Interviewer: The target is a probable molybdenum cofactor guanylyltransferase from Verrucomicrobiota, possibly a single domain of it: MNIGAVILAGGRSKRMGRDKAWVEIAGEPLIAHSLRTVRDAGITEIYVSGRAGTDYSSLHCPVLLDRETCSGPLAGIDRGLEMAQAQLVFILAVDLPQMTTEFIRSLVGRCDSLTGVIPKVRGQLEPLAAIYTKRCHYLARECLLRGRLAARDFAEACLHEHAVRIFSVPEKYSPCFENWNTPSDVTNPGN

The starting design is a 63-residue minibinder: MLERVLARFSPAQRRAYERVAKMYGEDHVLEVASRVEDGDEQAGRIFRTLLRRVDRFAAEEEQ

Predicted structure:
């Protein structure tokens, strides 16, 4: 019934000289694409986990900033789980532009009010394309306070506490999890 | 039966329970307990995890 979402837009990559969320594919910023995909799945409570000093006003979406000493994806998950009103929260990183509305709906259908879902693709957990329950917030807090900043450690804690279950993703859906990594693919003149 | 479990708690366990229920969300704990009464095995696993945290916090308080 109630599911919210948090789009993780606070990519750190200073090496690229720009904010990942605003890189365009087919004339649309990654963050705008992610928002549309999530909205099309029927999710209306959506937050952007963003960077301080960036203007997100064109998205018409509440923006969450990390706590003072925290950065990285888990910091955004922590804030999103704290602020969401829904009992289930879908976490989506902006660098998964091939995520589909259909697959998001499939994930939602695998949850209940007590238990979220983490995809497992080619043997790897995908904690940044997963649905967590609100009670996972205290697990995110514990990880951050103990200096365990990896989203995988958080995902494993959620599994241990029975807050989520694994969905082993069929190979035909593995393209949903292809990351946007580098503009070098666009700049290679091999054709 | 959540009330029956709570009735058997020591004072330290009762204080620990209030702390844990706040962490989990009080409505969430009530739903877990309701589904345990209906025989939901996943809710049972969640409830046992909750009880283990109560015991841990109660033990920390008593040092």
């Amino acid at each position: 019934m109630n599911i919210g979402a948090v789009i993780l837009a606070g990519g750190r990559s200073k090496r690229m000289g720009r904010d990942k969320a605003w890189v365009e594919i087919a004339g649309e910023p990654l963050i705008a694409h992610s928002l549309r995909t999530v909205r099309d799945a029927g999710i209306t409570e959506i937050y952007v986990s963003g960077r301080a000093g960036t203007d997100y006003s064109s998205l018409h979406c509440p923006v969450l900033l990390d706590r003072e000493t925290c950065s990285g994806p888990l910091a955004g998950i922590d804030r999103g789980l704290e602020m969401a009103q829904a009992q289930l929260v879908f976490i989506l990183a902006v660098d998964l532009p091939q995520m589909t509305t259909e697959f998001i709906r499939s994930l939602v259908g695998r949850c209940d009010s007590l238990t979220g879902v983490i995809p497992k693709v080619r043997g790897q957990l995908e904690p940044l394309a997963a649905i967590y329950t609100k009670r996972c917030h205290y697990l995110a807090r514990e990880c951050l306070l103990r200096g365990r900043l990896a989203a995988r450690d958080f995902a494993e804690a959620c599994l241990h506490e029975h807050a989520v279950r694994i969905f082993s993703v069929p190979e035909k859906y593995s393209p949903c999890f292809e990351n946007w990594n580098t503009p070098s693919d666009v700049t290679n003149p091999g054709n | 039966m959540l009330e029956r479990v709570l009735a058997r708690f020591s004072p330290a366990q009762r204080r620990a329970y209030e702390r844990v229920a706040k962490m989990y969300g009080e409505d969430h704990v009530l739903e877990v307990a309701s589904r345990v009464e209906d025989g939901d095995e996943q809710a049972g696993r969640i409830f046992r995890t909750l009880l283990r945290r109560v015991d841990r916090f109660a033990a920390e308080e008593e040092q």

Where is the site?

Designer: It takes in the target's loop residues D112, S113, L114, T115 and H162, and its helical residues R135, Y138, E142, H160 and E161. Every structure and binding outcome here comes from a prediction model, not from measurement.

Interviewer: I'd welcome your opinion on whether Y24W with T49K pushes the binder's affinity up or down.

Designer: Up, by prediction. The starting design has no reliable placement on the target, but this candidate does. W24, in binder helix 2, lies against the target's R135 and Y138. K49, in helix 4, hydrogen-bonds to H160 and its backbone and touches E161 and H162. A broad ring and a long hydrogen-bond donor plausibly provide two anchors, though their shares can't be separated here. This becomes the parent, the design that new swaps build on.

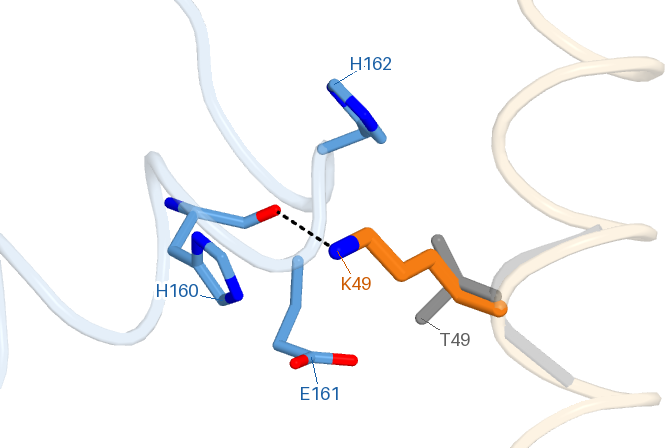
T49K beside the target's H160, E161 and H162, with the old side chain gray, the new one orange and target residues blue. Throughout, dashed lines are the polar contacts of just the one model drawn; the text follows the consensus of the predictions, so the two can differ.

Interviewer: E31I with V32I: good idea or bad idea for binding?

Designer: Bad idea; predicted binding drops. In the parent, both helix 3 residues touch the target's L114, and E31 hydrogen-bonds to its S113. Isoleucine can't make that bond at 31 and adds bulk at 32. Either might explain why the placement becomes uncertain.

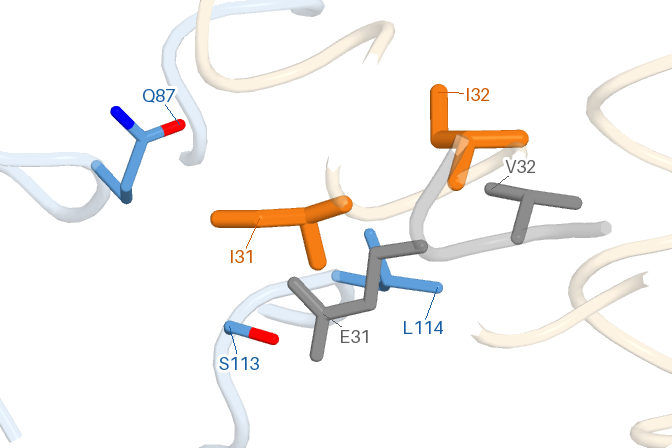
E31I and V32I with the target's Q87, S113 and L114.

Interviewer: Can you tell me whether E31I with V32E improves or worsens binding?

Designer: It worsens it greatly in the model, again leaving no dependable pose. This differs from the previous candidate only at 32, so a charge against the target's greasy L114 seems less welcome than a larger hydrocarbon.

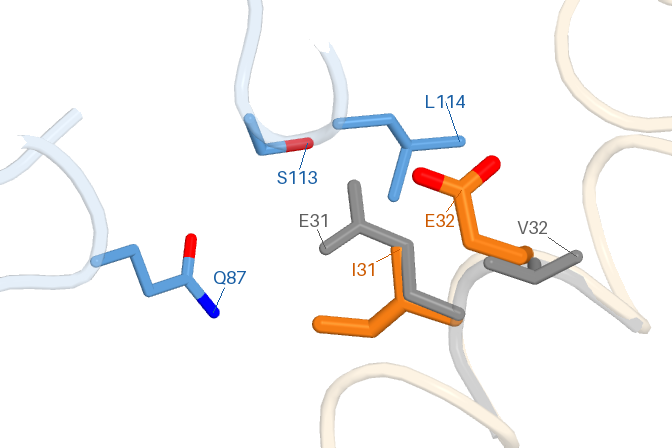
E31I and V32E laid onto the parent's pose, with the target's Q87, S113 and L114.

Interviewer: What does I46K do to the strength of the complex?

Designer: It weakens it sharply, as computed. I46 reaches from binder helix 4 to the target's L114, and with lysine the binder has no settled position. I infer that this contact needs a nonpolar side chain, since burying a charge is costly.

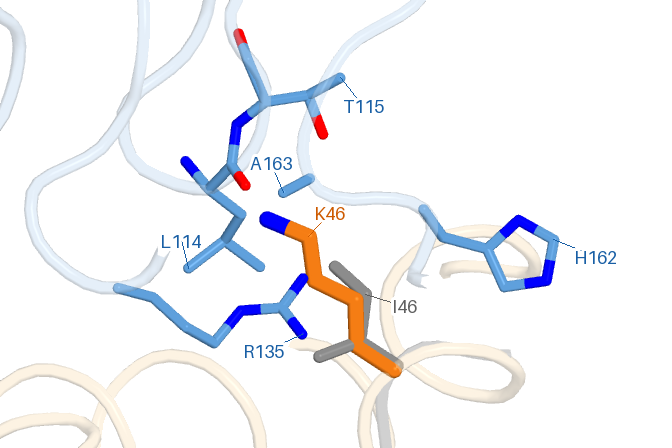
I46K laid onto the parent's pose, near the target's L114, T115, R135 and H162.

Interviewer: Do H28E and E31F push affinity up or down?

Designer: Far down, the model says. H28, in binder helix 3, touches the target's L114 and R135 and hydrogen-bonds to the arginine. Glutamate could in principle pair with R135, but it gives up the ring, while F31 can't bond to S113. No trustworthy pose remains to show which matters.

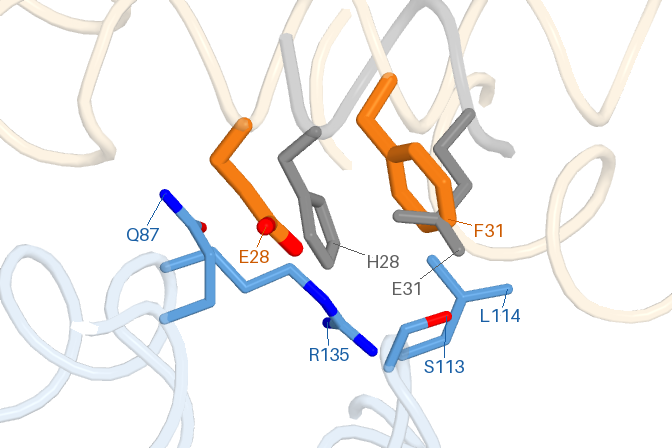
H28E and E31F with the target's Q87, S113, L114 and R135.

Interviewer: Is E31Y with I46S a good idea?

Designer: A bad one, with a steep predicted drop and an uncertain placement. Both original residues touch the target's L114. Small, polar serine probably covers it poorly, and tyrosine may not reproduce glutamate's bond to S113.

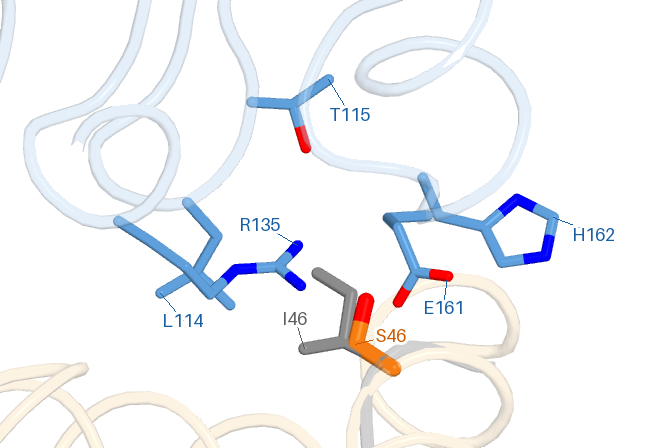
I46S laid onto the parent's pose, near the target's L114, T115, R135 and H162.

Interviewer: Does H28Y improve or worsen binding?

Designer: It improves predicted binding. Tyrosine keeps histidine's contact with the target's L114 and R135, but hydrogen-bonds to the L114 backbone instead of the arginine. The longer ring and its hydroxyl apparently suit this spot, even though the binder's K49 loses a hydrogen bond to H160. The new parent carries W24, Y28 and K49.

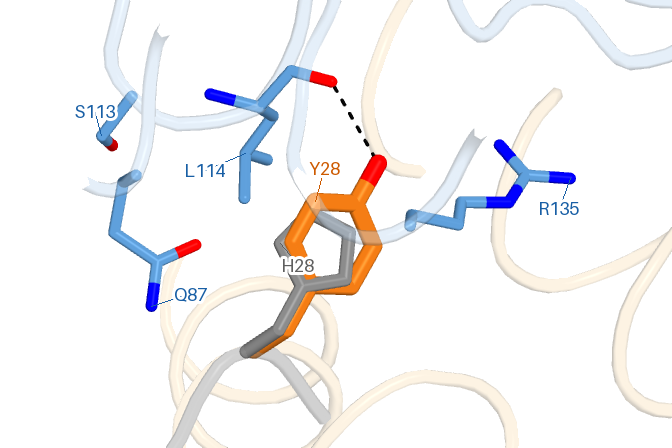
H28Y with the target's Q87, S113, L114 and R135.

Interviewer: What do E31T and A43W do to the complex?

Designer: They weaken it greatly in the prediction, and its pose becomes doubtful. The binder's A43, in helix 4, only grazes the target's L114, and tryptophan may be too large there. E31 touches L114 without the S113 bond in this parent, so losing that bond can't be the explanation.

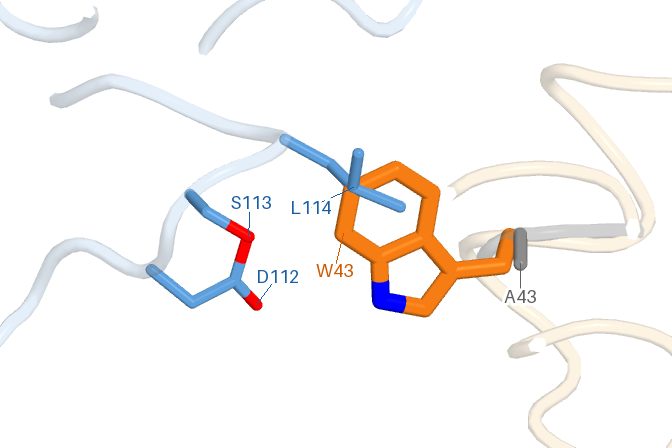
A43W laid onto the parent's pose, with the target's D112, S113 and L114.

Interviewer: Where do Y28M and Q42L send affinity, up or down?

Designer: Down, as modelled. M28 still rests against the target's L114 and R135, and L42, in helix 4, meets T115 and H162. But two hydrogen bonds to the target's backbone disappear, Y28's to L114 and Q42's to H162. Nonpolar contact seems not to repay that loss.

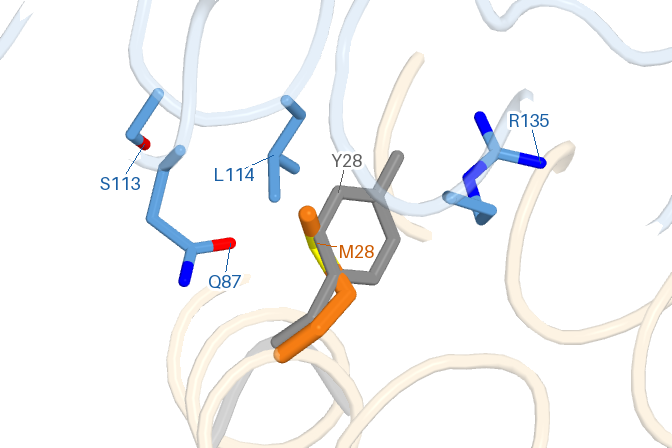
Y28M with the target's Q87, S113, L114 and R135.

Interviewer: M23E with R45K: good or bad for binding?

Designer: Good; predicted affinity rises a great deal. Position 23, in binder helix 2, still touches the target's Y138, and position 45, in helix 4, still touches H162. K49 regains its hydrogen bond to H160, yet E23 sits near the target's E142, a like charge. These contacts don't explain so large a gain, and neither swap can claim it alone. Both join the parent.

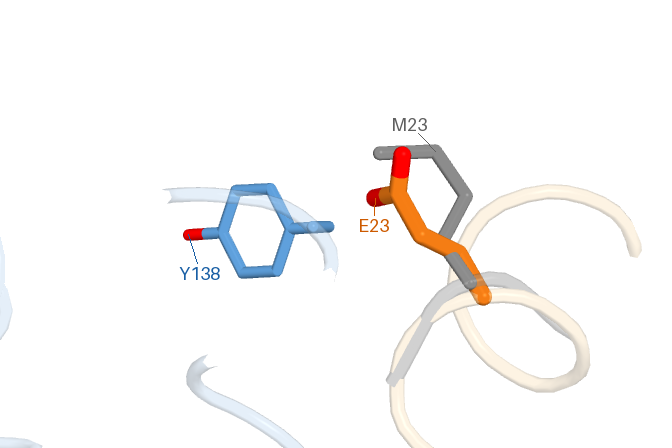
M23E beside the target's Y138.

Interviewer: Is binding improved or worsened by E31L with Q42E?

Designer: Much worsened, in the model. The binder's L31 keeps contact with the target's L114 but loses the S113 hydrogen bond that E31 makes in this parent. Q42 only brushes T115 and H162, and E42 makes no lasting contact. The lost bond is a plausible cause, but the added charge may matter too.

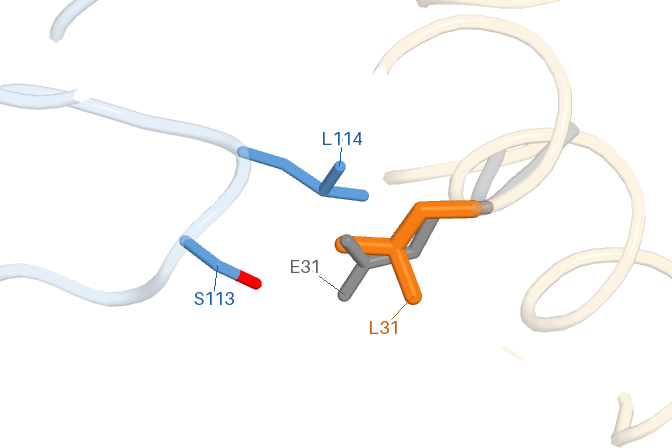
E31L with the target's S113 and L114.

Interviewer: What do E23N and E31V do to the strength of the complex?

Designer: They are predicted to weaken it severely. N23 stays against the target's Y138 and removes the like charge near E142, and the binder's R53 gains a salt bridge to E161. Both sound helpful, but V31, while touching L114, can't bond to S113. I suspect that loss, though N23 may contribute.

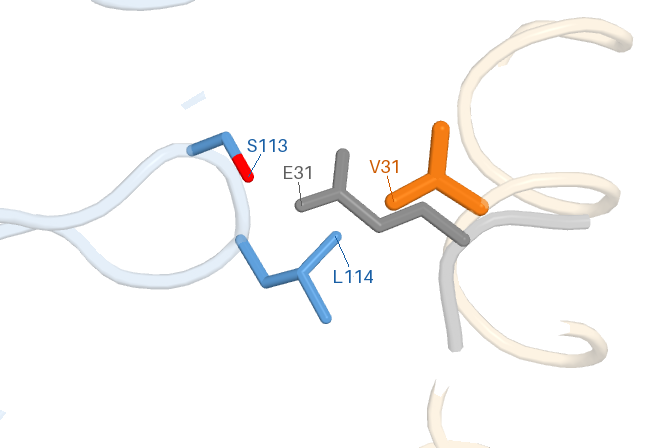
E31V with the target's S113 and L114.

Interviewer: What's your opinion of W24Y, affinity up or down?

Designer: Down, by computation. Tyrosine touches the target's R135 and Y138 as tryptophan does, and even adds a hydrogen bond to R135. Since this swap comes alone, it suggests that the broader ring is worth more than the extra bond.

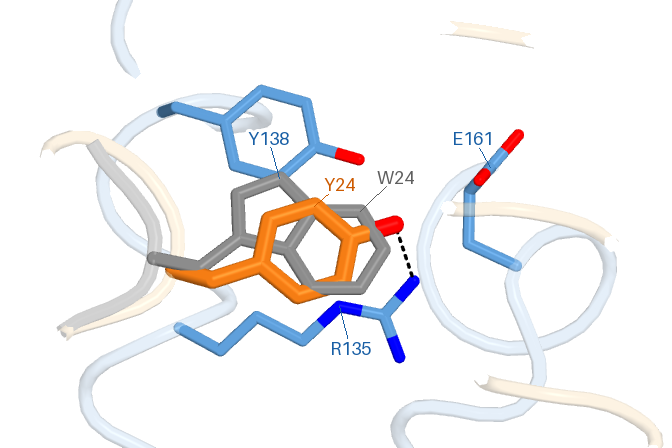
W24Y with the target's R135, Y138 and E161.

Interviewer: E31L with V32A: good idea or bad?

Designer: Bad; expected binding falls a long way. Both binder positions still touch the target's L114, but leucine forfeits the S113 hydrogen bond and alanine offers less surface than valine. Either could loosen the hold on that loop.

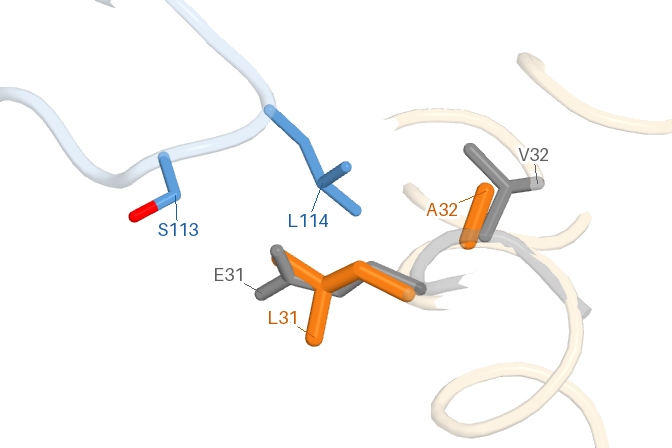
E31L and V32A with the target's S113 and L114.

Interviewer: Does G44A improve or worsen binding?

Designer: Neither; the prediction looks neutral. Alanine generally suits a helix better than glycine, but at this spot in binder helix 4 neither makes steady contact with the target. The parent keeps G44.

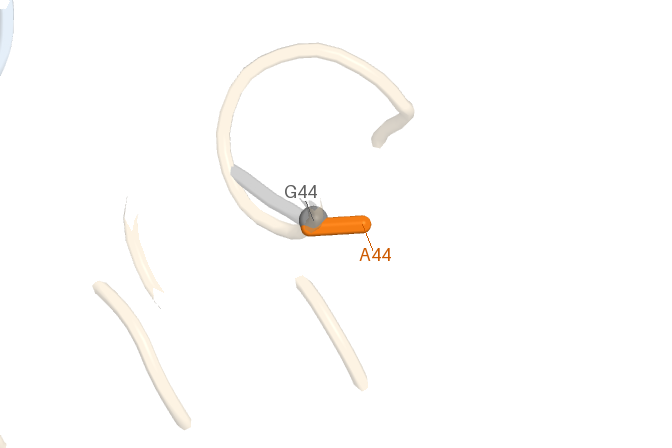
G44A, with no target residue close enough to be drawn.

Interviewer: What does W24Y with K49T do to the complex?

Designer: It weakens it greatly in the model, more than W24Y alone. Y24 again touches the target's R135 and Y138 and bonds to the arginine. T49 keeps contact with E161 but loses lysine's hydrogen bond to H160 and its contact with H162. The extra drop suggests that lysine's reach matters.

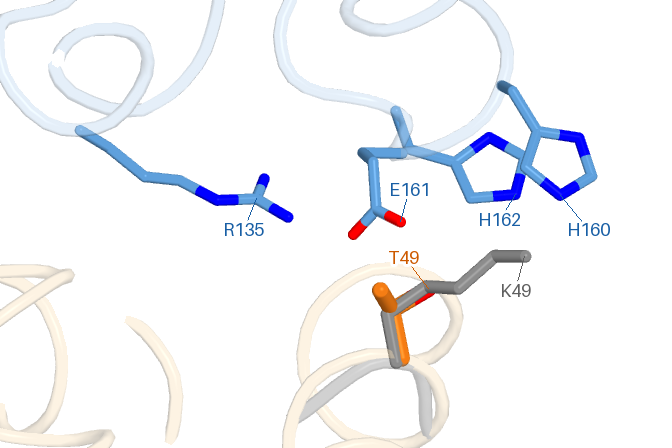
K49T with the target's R135, H160, E161 and H162.

Interviewer: Which design comes out best overall?

Designer: The one carrying M23E, Y24W, H28Y, R45K and T49K: MLERVLARFSPAQRRAYERVAKEWGEDYVLEVASRVEDGDEQAGKIFRKLLRRVDRFAAEEEQ

It is predicted to bind far better than the start, with a confidently modelled interface.

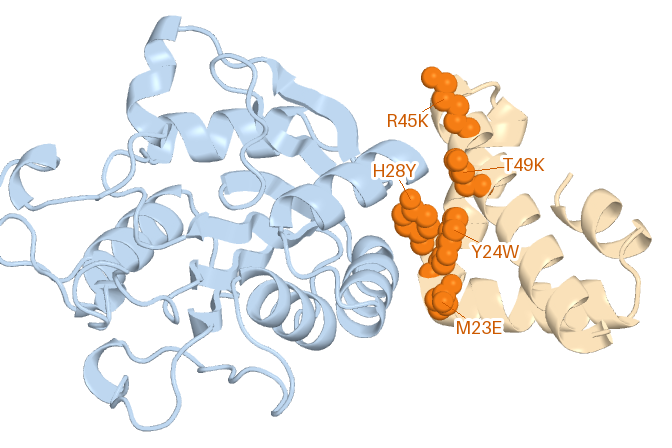
The whole final complex, with the target pale blue, the binder pale orange and the side chains that differ from the start as orange spheres.

Interviewer: So what does this target want from a binder?

Designer: The predictions favor surrounding the target's L114 with the binder's nonpolar V32 and I46, together with Y28, E31 and R35. Polar groups tie down that loop: Y28 bonds to the L114 backbone, E31 bonds to S113, and R35 forms a salt bridge with D112. In the final design Y28 also bonds to R135.

Against the target's R135 and Y138, they favor a broad aromatic, W24. Toward H160, E161 and H162, they favor a long, positive donor, K49. The binder's R53 touches Y138 and pairs with E142, though neither it nor R35 is ever varied. E23 against Y138 and K45 against H162 are favored as a pair, for unclear reasons.

They argue against charge at binder positions 32 and 46, a smaller ring at 24, a short side chain at 49 and, less certainly, bulk at 43. They also favor leaving E31 alone: every candidate that replaces it fares worse, although each carries a second swap that may share the blame.